# Side-chain edits in a minibinder against oxidized purine nucleoside triphosphate hydrolase

The target was an oxidized purine nucleoside triphosphate hydrolase from Kickxellaceae, or possibly one domain of it, and the binder was a 73-residue miniprotein.

Target sequence: MINTDARSIARHFEDAEHQAMPHQLFTLVFPMNTAKSHVLLGMKKRGFGCSKYEGLGGKVELDESIDEGAIRELNEESGLLATRFEKHGMLLFYYEDNPVAMEVHVYLVSDYMGDVVETDEMRPEWFGINELPFAQMWPDAARWWPHVLRSEKFVGRFWFKADKLTIAHEEFSSVESFSF

Starting binder sequence: MKQQILSRLNELLAYAQDLGDQAHIAEAKSFIAQAEGIDAKDKKAFRRLLSKMAPFVKRVDIKKEAQDDREGQ

Here is the predicted structure of the unmutated complex.
Amino acid sequence: MINTDARSIARHFEDAEHQAMPHQLFTLVFPMNTAKSHVLLGMKKRGFGCSKYEGLGGKVELDESIDEGAIRELNEESGLLATRFEKHGMLLFYYEDNPVAMEVHVYLVSDYMGDVVETDEMRPEWFGINELPFAQMWPDAARWWPHVLRSEKFVGRFWFKADKLTIAHEEFSSVESFSF
Amino acid sequence: MKQQILSRLNELLAYAQDLGDQAHIAEAKSFIAQAEGIDAKDKKAFRRLLSKMAPFVKRVDIKKEAQDDREGQ
């Protein structure tokens, strides 16, 4: 069954229609170095999204919390074990020809253990926080990353056309917490 | 995974001891005992523990930062 937590983001925007939509849960994790001058992204090596840089993450599994899923995906894709992390954003993606929304929980990781390793699935790579490779990322990243640079927690929604690359509409707000 | 988590928890315990924070000392020891009781191959149990301890890690870091600020004046 698709998670009903999606209603909390749509409820924040007072949108009953989208509040009722089923959502698929995802995590997106951004480890930063101690100086917070660099962030780790992953180049996907195979499959859907190959050749794009993304934050580290994926689908939340049935028998884990969203936090546990973020920890698992970071470890599987980079070798890192998060010990201090914080949710910084929540995003909804609506696709023109898909009745299921993507609900993405965005995490910043300020402390972690282990060394970054390349896996069969992912090539991790550090970027300056003001020098993200947006041309090689999904197009929403350039729209919400400035909130991260300003240390602003956010909730946001994006409506994509059927090509999954064209943003038809977007909505944002800053928030103090994620207690929806 | 187990040894990394225990190493981090012992660092947090040392911070709490340096600050004389009895509540944080007790919390760190509790997490250490929990980590020691988990089978080293049980990755899911360790991820659950990491999720549970994250707020504690933040509280210790905030207290350490406050102490450093006072000493830096």

The site combined a helical stretch of the target (D67 to E76) with neighbouring strands (L81 to F85, D111 and M113) and adjoining loops. The binder approached it through its N-terminus and its first and third helices. All structures and effects on binding were computed, and none was measured. Each design was compared with the baseline, the best design up to that point.

## L50→Y

Introducing L50→Y into the binder greatly decreased its predicted affinity for the target. In the baseline, L50 of helix 3 rested against target I71 and L81. With tyrosine there, the binder could not be placed reliably, so its new contacts were unknown. A rigid ring with a polar hydroxyl may have fitted this aliphatic patch poorly.

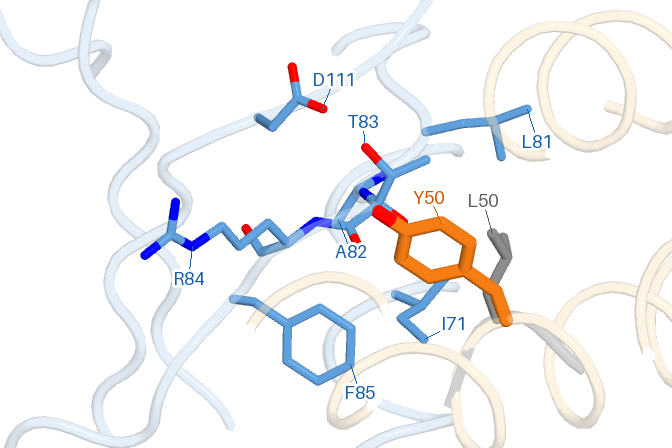
L50→Y laid onto the earlier pose, with the old side chain in gray, the new one in orange and target residues, including I71, L81 and F85, in blue. Each close-up shows one of several predicted models, with close polar atoms joined by dashes; only those that persist from model to model count as bonds in the text.

## Q4→M

In the modelled complex, the Q4→M variant bound far less favorably than the baseline. Q4, in helix 1, had lain against target M113, whereas the variant had no dependable binding position. Although methionine might seem a natural partner for M113, glutamine's polar amide may have better suited a partly exposed position.

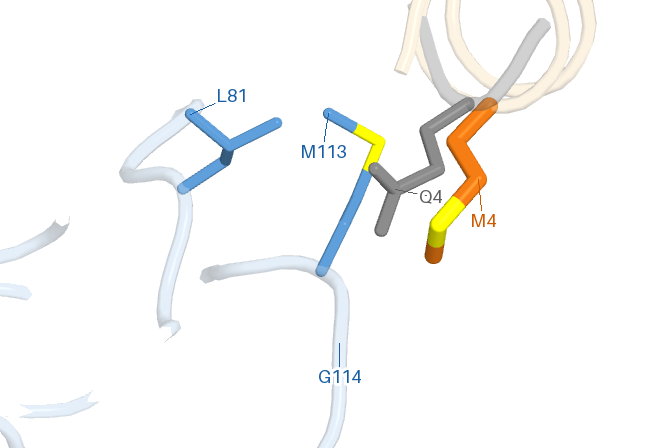
Q4→M laid onto the earlier pose, beside target L81, M113 and G114.

## L50→F

L50→F yielded a binder predicted to grip the target far less firmly than the baseline. No trustworthy arrangement replaced leucine's contacts with target I71 and L81. Because phenylalanine lacks tyrosine's hydroxyl, ring size or shape was the likelier cause of both results at this position.

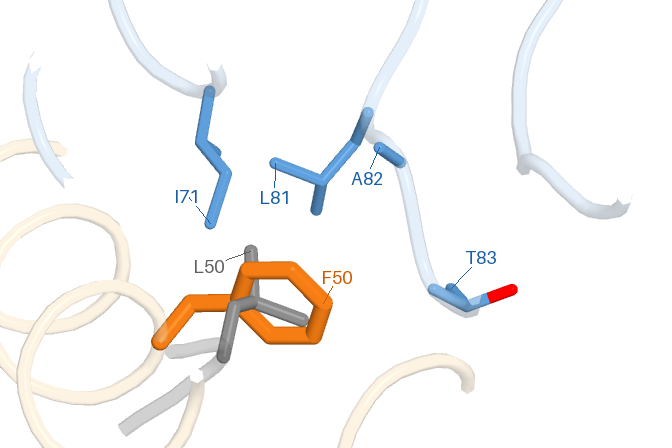
L50→F beside target I71, L81, A82 and T83.

## I5→L

The edit I5→L lowered the binder's computed affinity. I5, in helix 1, only grazed target M113, yet the leucine variant's placement was uncertain. So marginal a contact did not explain the cost of exchanging one isomer for another.

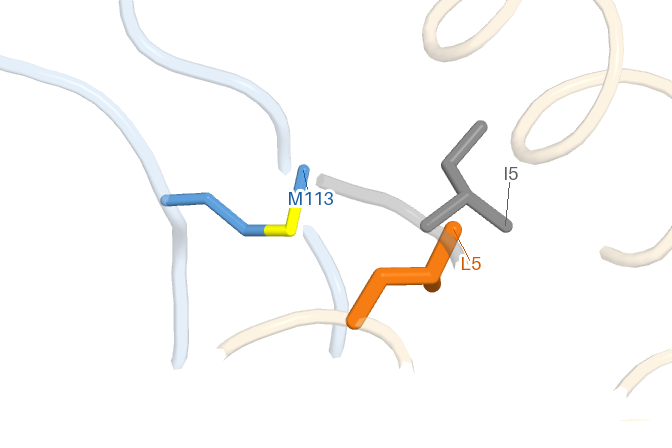
I5→L beside target M113.

## K44→N

In simulations of the complex, the K44→N variant bound much less favorably than the baseline. K44 of helix 3 had only brushed target D63, and the variant gave no reliable complex. Losing a positive charge near an acidic surface may have mattered, although no steady salt bridge supported that reading.

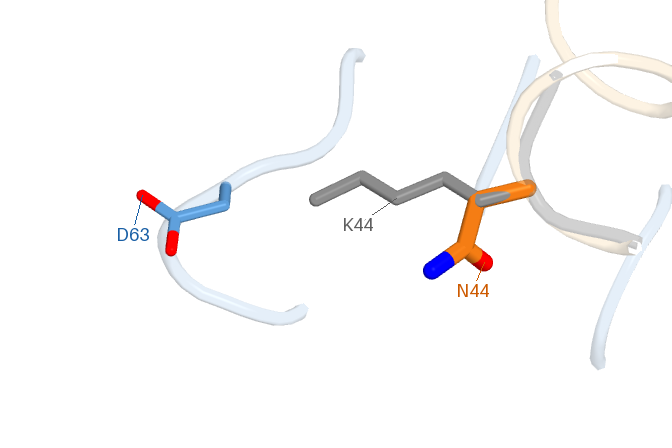
K44→N laid onto the earlier pose, beside target D63.

## Q4→I and K58→W

Together, Q4→I and K58→W yielded a binder expected to hold the target far less firmly. In the baseline, Q4 met target M113, and K58 of helix 3 formed a salt bridge with target E86. Neither new side chain could be located confidently at the interface, and the loss could not be assigned to either edit alone.

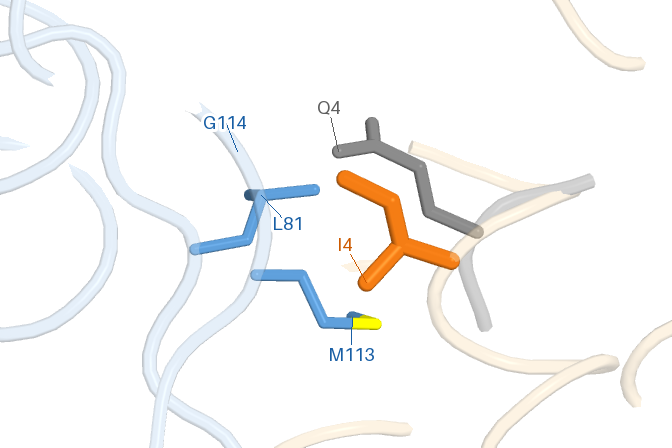
Q4→I laid onto the earlier pose, beside target L81, M113 and G114.

## L49→I and S51→R

Introducing L49→I and S51→R into helix 3 sharply decreased predicted affinity. L49 had no persistent contact with the target, while S51 lay just within reach of target S65, D67, E68, I71 and F85. The variant's binding position was unresolved. Arginine may have crowded the space around serine, but an effect of isoleucine on the helix could not be excluded. The starting design remained the baseline.

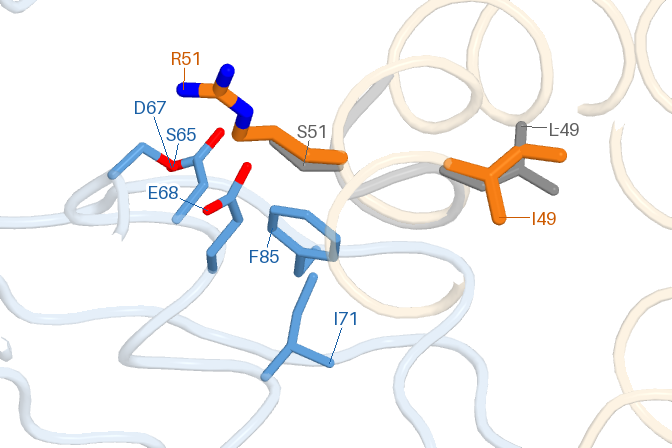
S51→R and L49→I laid onto the earlier pose, with target S65, D67, E68, I71 and F85.

## K58→G

In the modelled complex, the K58→G variant bound more favorably than the baseline, and the edit was carried forward. The salt bridge to target E86 disappeared, leaving glycine in faint contact with target R84. Binder R8 and V57 also lost their packing against target T83 and R84, respectively. These losses did not explain the gain, but they showed that the salt bridge was dispensable.

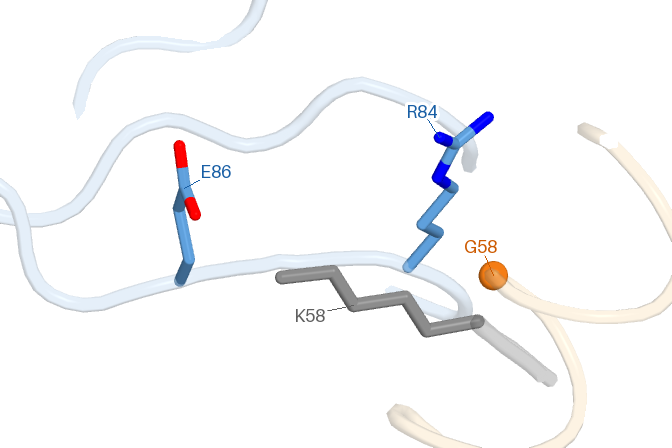
K58→G beside target R84 and E86.

## A54→G

A54→G yielded a binder predicted to grip less firmly than the new baseline. A54, in helix 3, had sat against target F85, whereas glycine only skimmed target T83 and F85. Binder S51 also lost a hydrogen bond that it made to target D67 in the baseline. Removing the methyl group probably loosened the packing and may have made the helix more flexible.

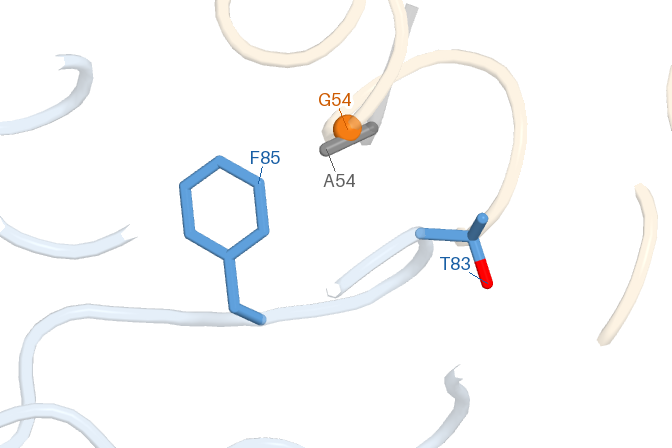
A54→G beside target T83 and F85.

## A54→S

Introducing A54→S increased computed affinity, and this design became the baseline. Serine kept the contact with target F85 and added a hydrogen bond to its backbone. Elsewhere, binder I5 gained contact with target L81 and V57 regained target R84, while binder E65 lost a salt bridge to that arginine. Strand edges can expose unpaired backbone groups, and satisfying one plausibly contributed to the gain.

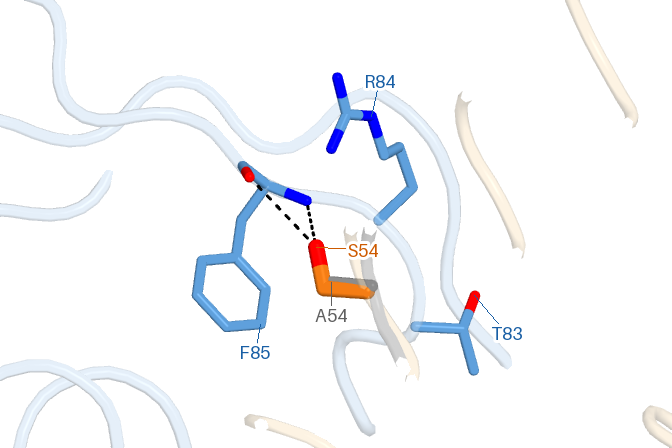
A54→S beside target T83, R84 and F85.

## G58→D

In simulations, the G58→D variant bound about as favorably as the baseline, so glycine was retained. Where glycine had scarcely reached target R84, aspartate lay against it and formed a salt bridge, and binder E65 recovered its own bridge to R84. The cost of stripping water from these charges may have offset their attraction.

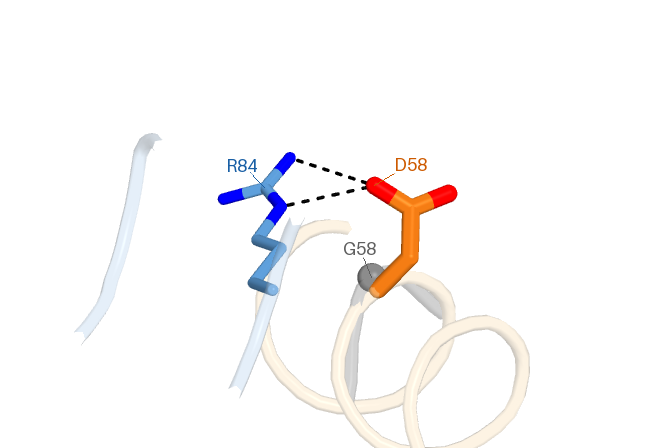
G58→D beside target R84.

## V57→N

V57→N produced a binder with a weaker predicted grip than the baseline. V57, in helix 3, had leaned against both T83 and R84 of the target. Asparagine kept the T83 contact and hydrogen-bonded to its backbone but let go of R84, and binder I5 lost target L81. The new bond apparently did not repay the lost nonpolar packing.

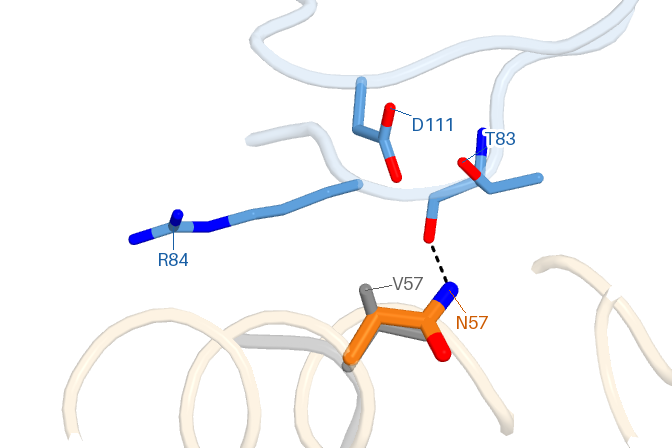
V57→N beside target T83, R84 and D111.

## M1→R

Introducing M1→R at the binder's N-terminus greatly decreased predicted affinity. Like methionine, arginine lay against target L81, and it added a hydrogen bond to target N75. The contacts alone did not account for the loss, although holding a charge beside a hydrophobic residue may have been costly.

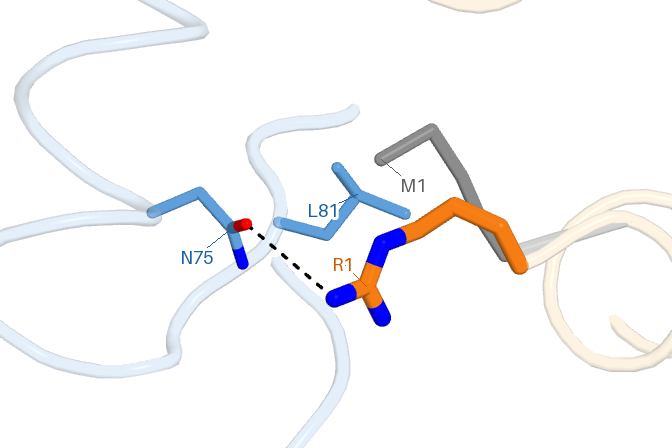
M1→R beside target N75 and L81.

## S54→P

In the computed complex, the S54→P variant bound less favorably than the baseline. Proline made no lasting target contact, giving up both serine's packing and its hydrogen bond at target F85. The binder shifted, bringing its K64 against target T34 while S51 lost target D67 and V57 lost target R84. Proline lacks an amide hydrogen and probably distorted helix 3.

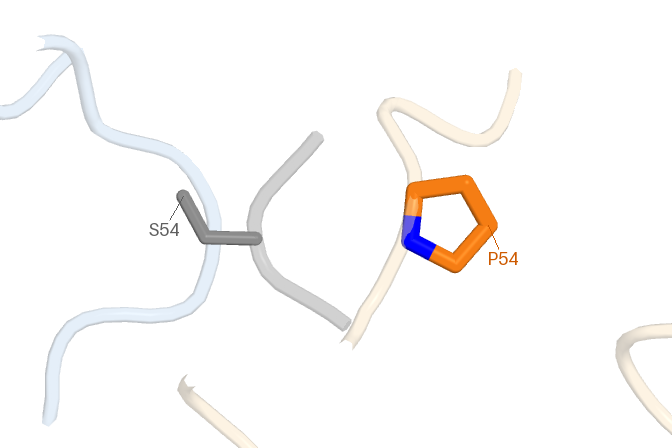
S54→P, with the old binder laid onto the new pose and no target residue near enough to be drawn.

## R47→Y and S54→N

R47→Y with S54→N yielded a binder predicted to grip the target more firmly, and both edits entered the baseline. In helix 3, Y47 preserved arginine's contacts with target I71 and R72 and added packing and a hydrogen bond with target N75. N54 kept serine's interactions with target F85 and also engaged target R84, through packing and through side-chain and backbone hydrogen bonds. Binder I5 lost target L81, and binder S51 lost its bond to target D67.

Tyrosine may have relieved repulsion between binder R47 and target R72, while asparagine's amide may have matched the strand more fully. Neither edit was tried alone, so the credit could not be divided.

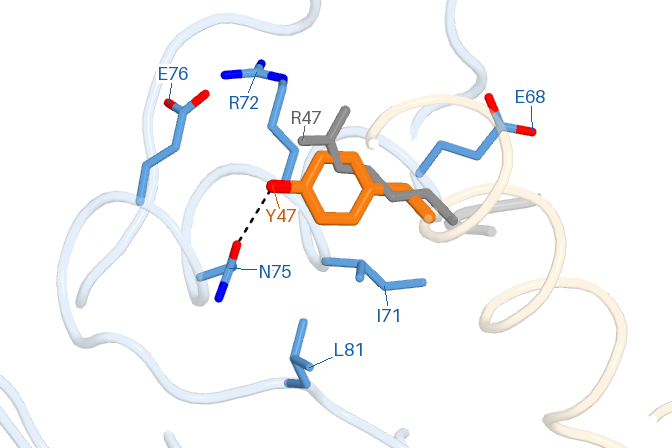
R47→Y among target residues including I71, R72 and N75.

## R48→K

Introducing R48→K left predicted affinity essentially unchanged, and arginine was retained. At this helix 3 position, both side chains lay against target E68 and formed a salt bridge with it, suggesting that either positive group could serve.

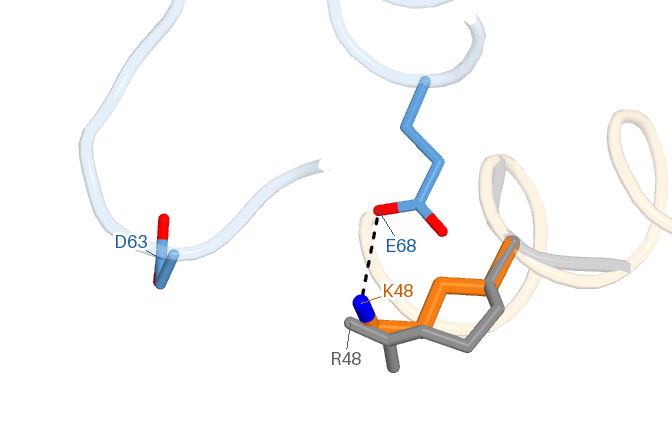
R48→K beside target D63 and E68.

## R47→Y, A54→N and K58→G in combination

The best design overall carried R47→Y, K58→G and A54→N, the last reached by way of serine. It was predicted to bind far better than the starting design, and its interface was modelled with confidence.

Final binder sequence: MKQQILSRLNELLAYAQDLGDQAHIAEAKSFIAQAEGIDAKDKKAFYRLLSKMNPFVGRVDIKKEAQDDREGQ

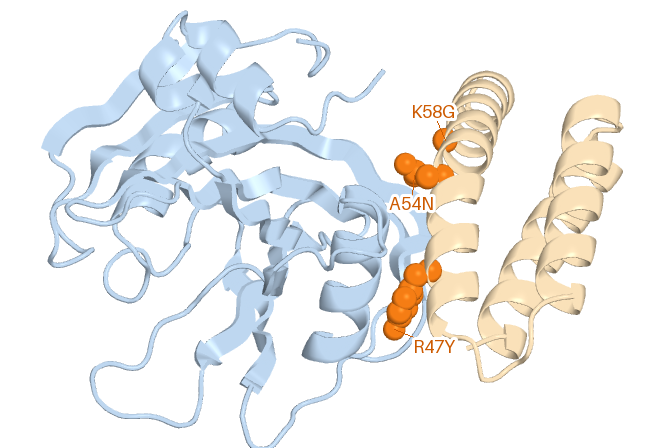
The whole final complex, with the target in pale blue, the binder in pale orange and the side chains that differ from the start as orange spheres.

For this target, the predictions favored a nonpolar centre flanked by polar contacts. Binder L50 met target I71 and L81, with M1 also covering L81, Q4 spanning target L81 and M113, and V57 lying against target R84. Leucine, methionine, glutamine and valine were each preferred to the replacements tried at their positions. Around them, binder R8 paired with target D111, and either arginine or lysine at position 48 paired with target E68.

Position 54 favored a compact polar side chain that could both touch target F85 and hydrogen-bond to its backbone: serine, or asparagine when accompanied by a tyrosine at 47 reaching target N75. Position 58 needed no salt bridge, with glycine and aspartate serving about equally well.

The predictions argued against aromatic rings at binder position 50, glycine or proline at 54, arginine at 1, methionine at 4 and asparagine at 57. They also advised care with I5 and K44, where edits were costly even though the original contacts were slight.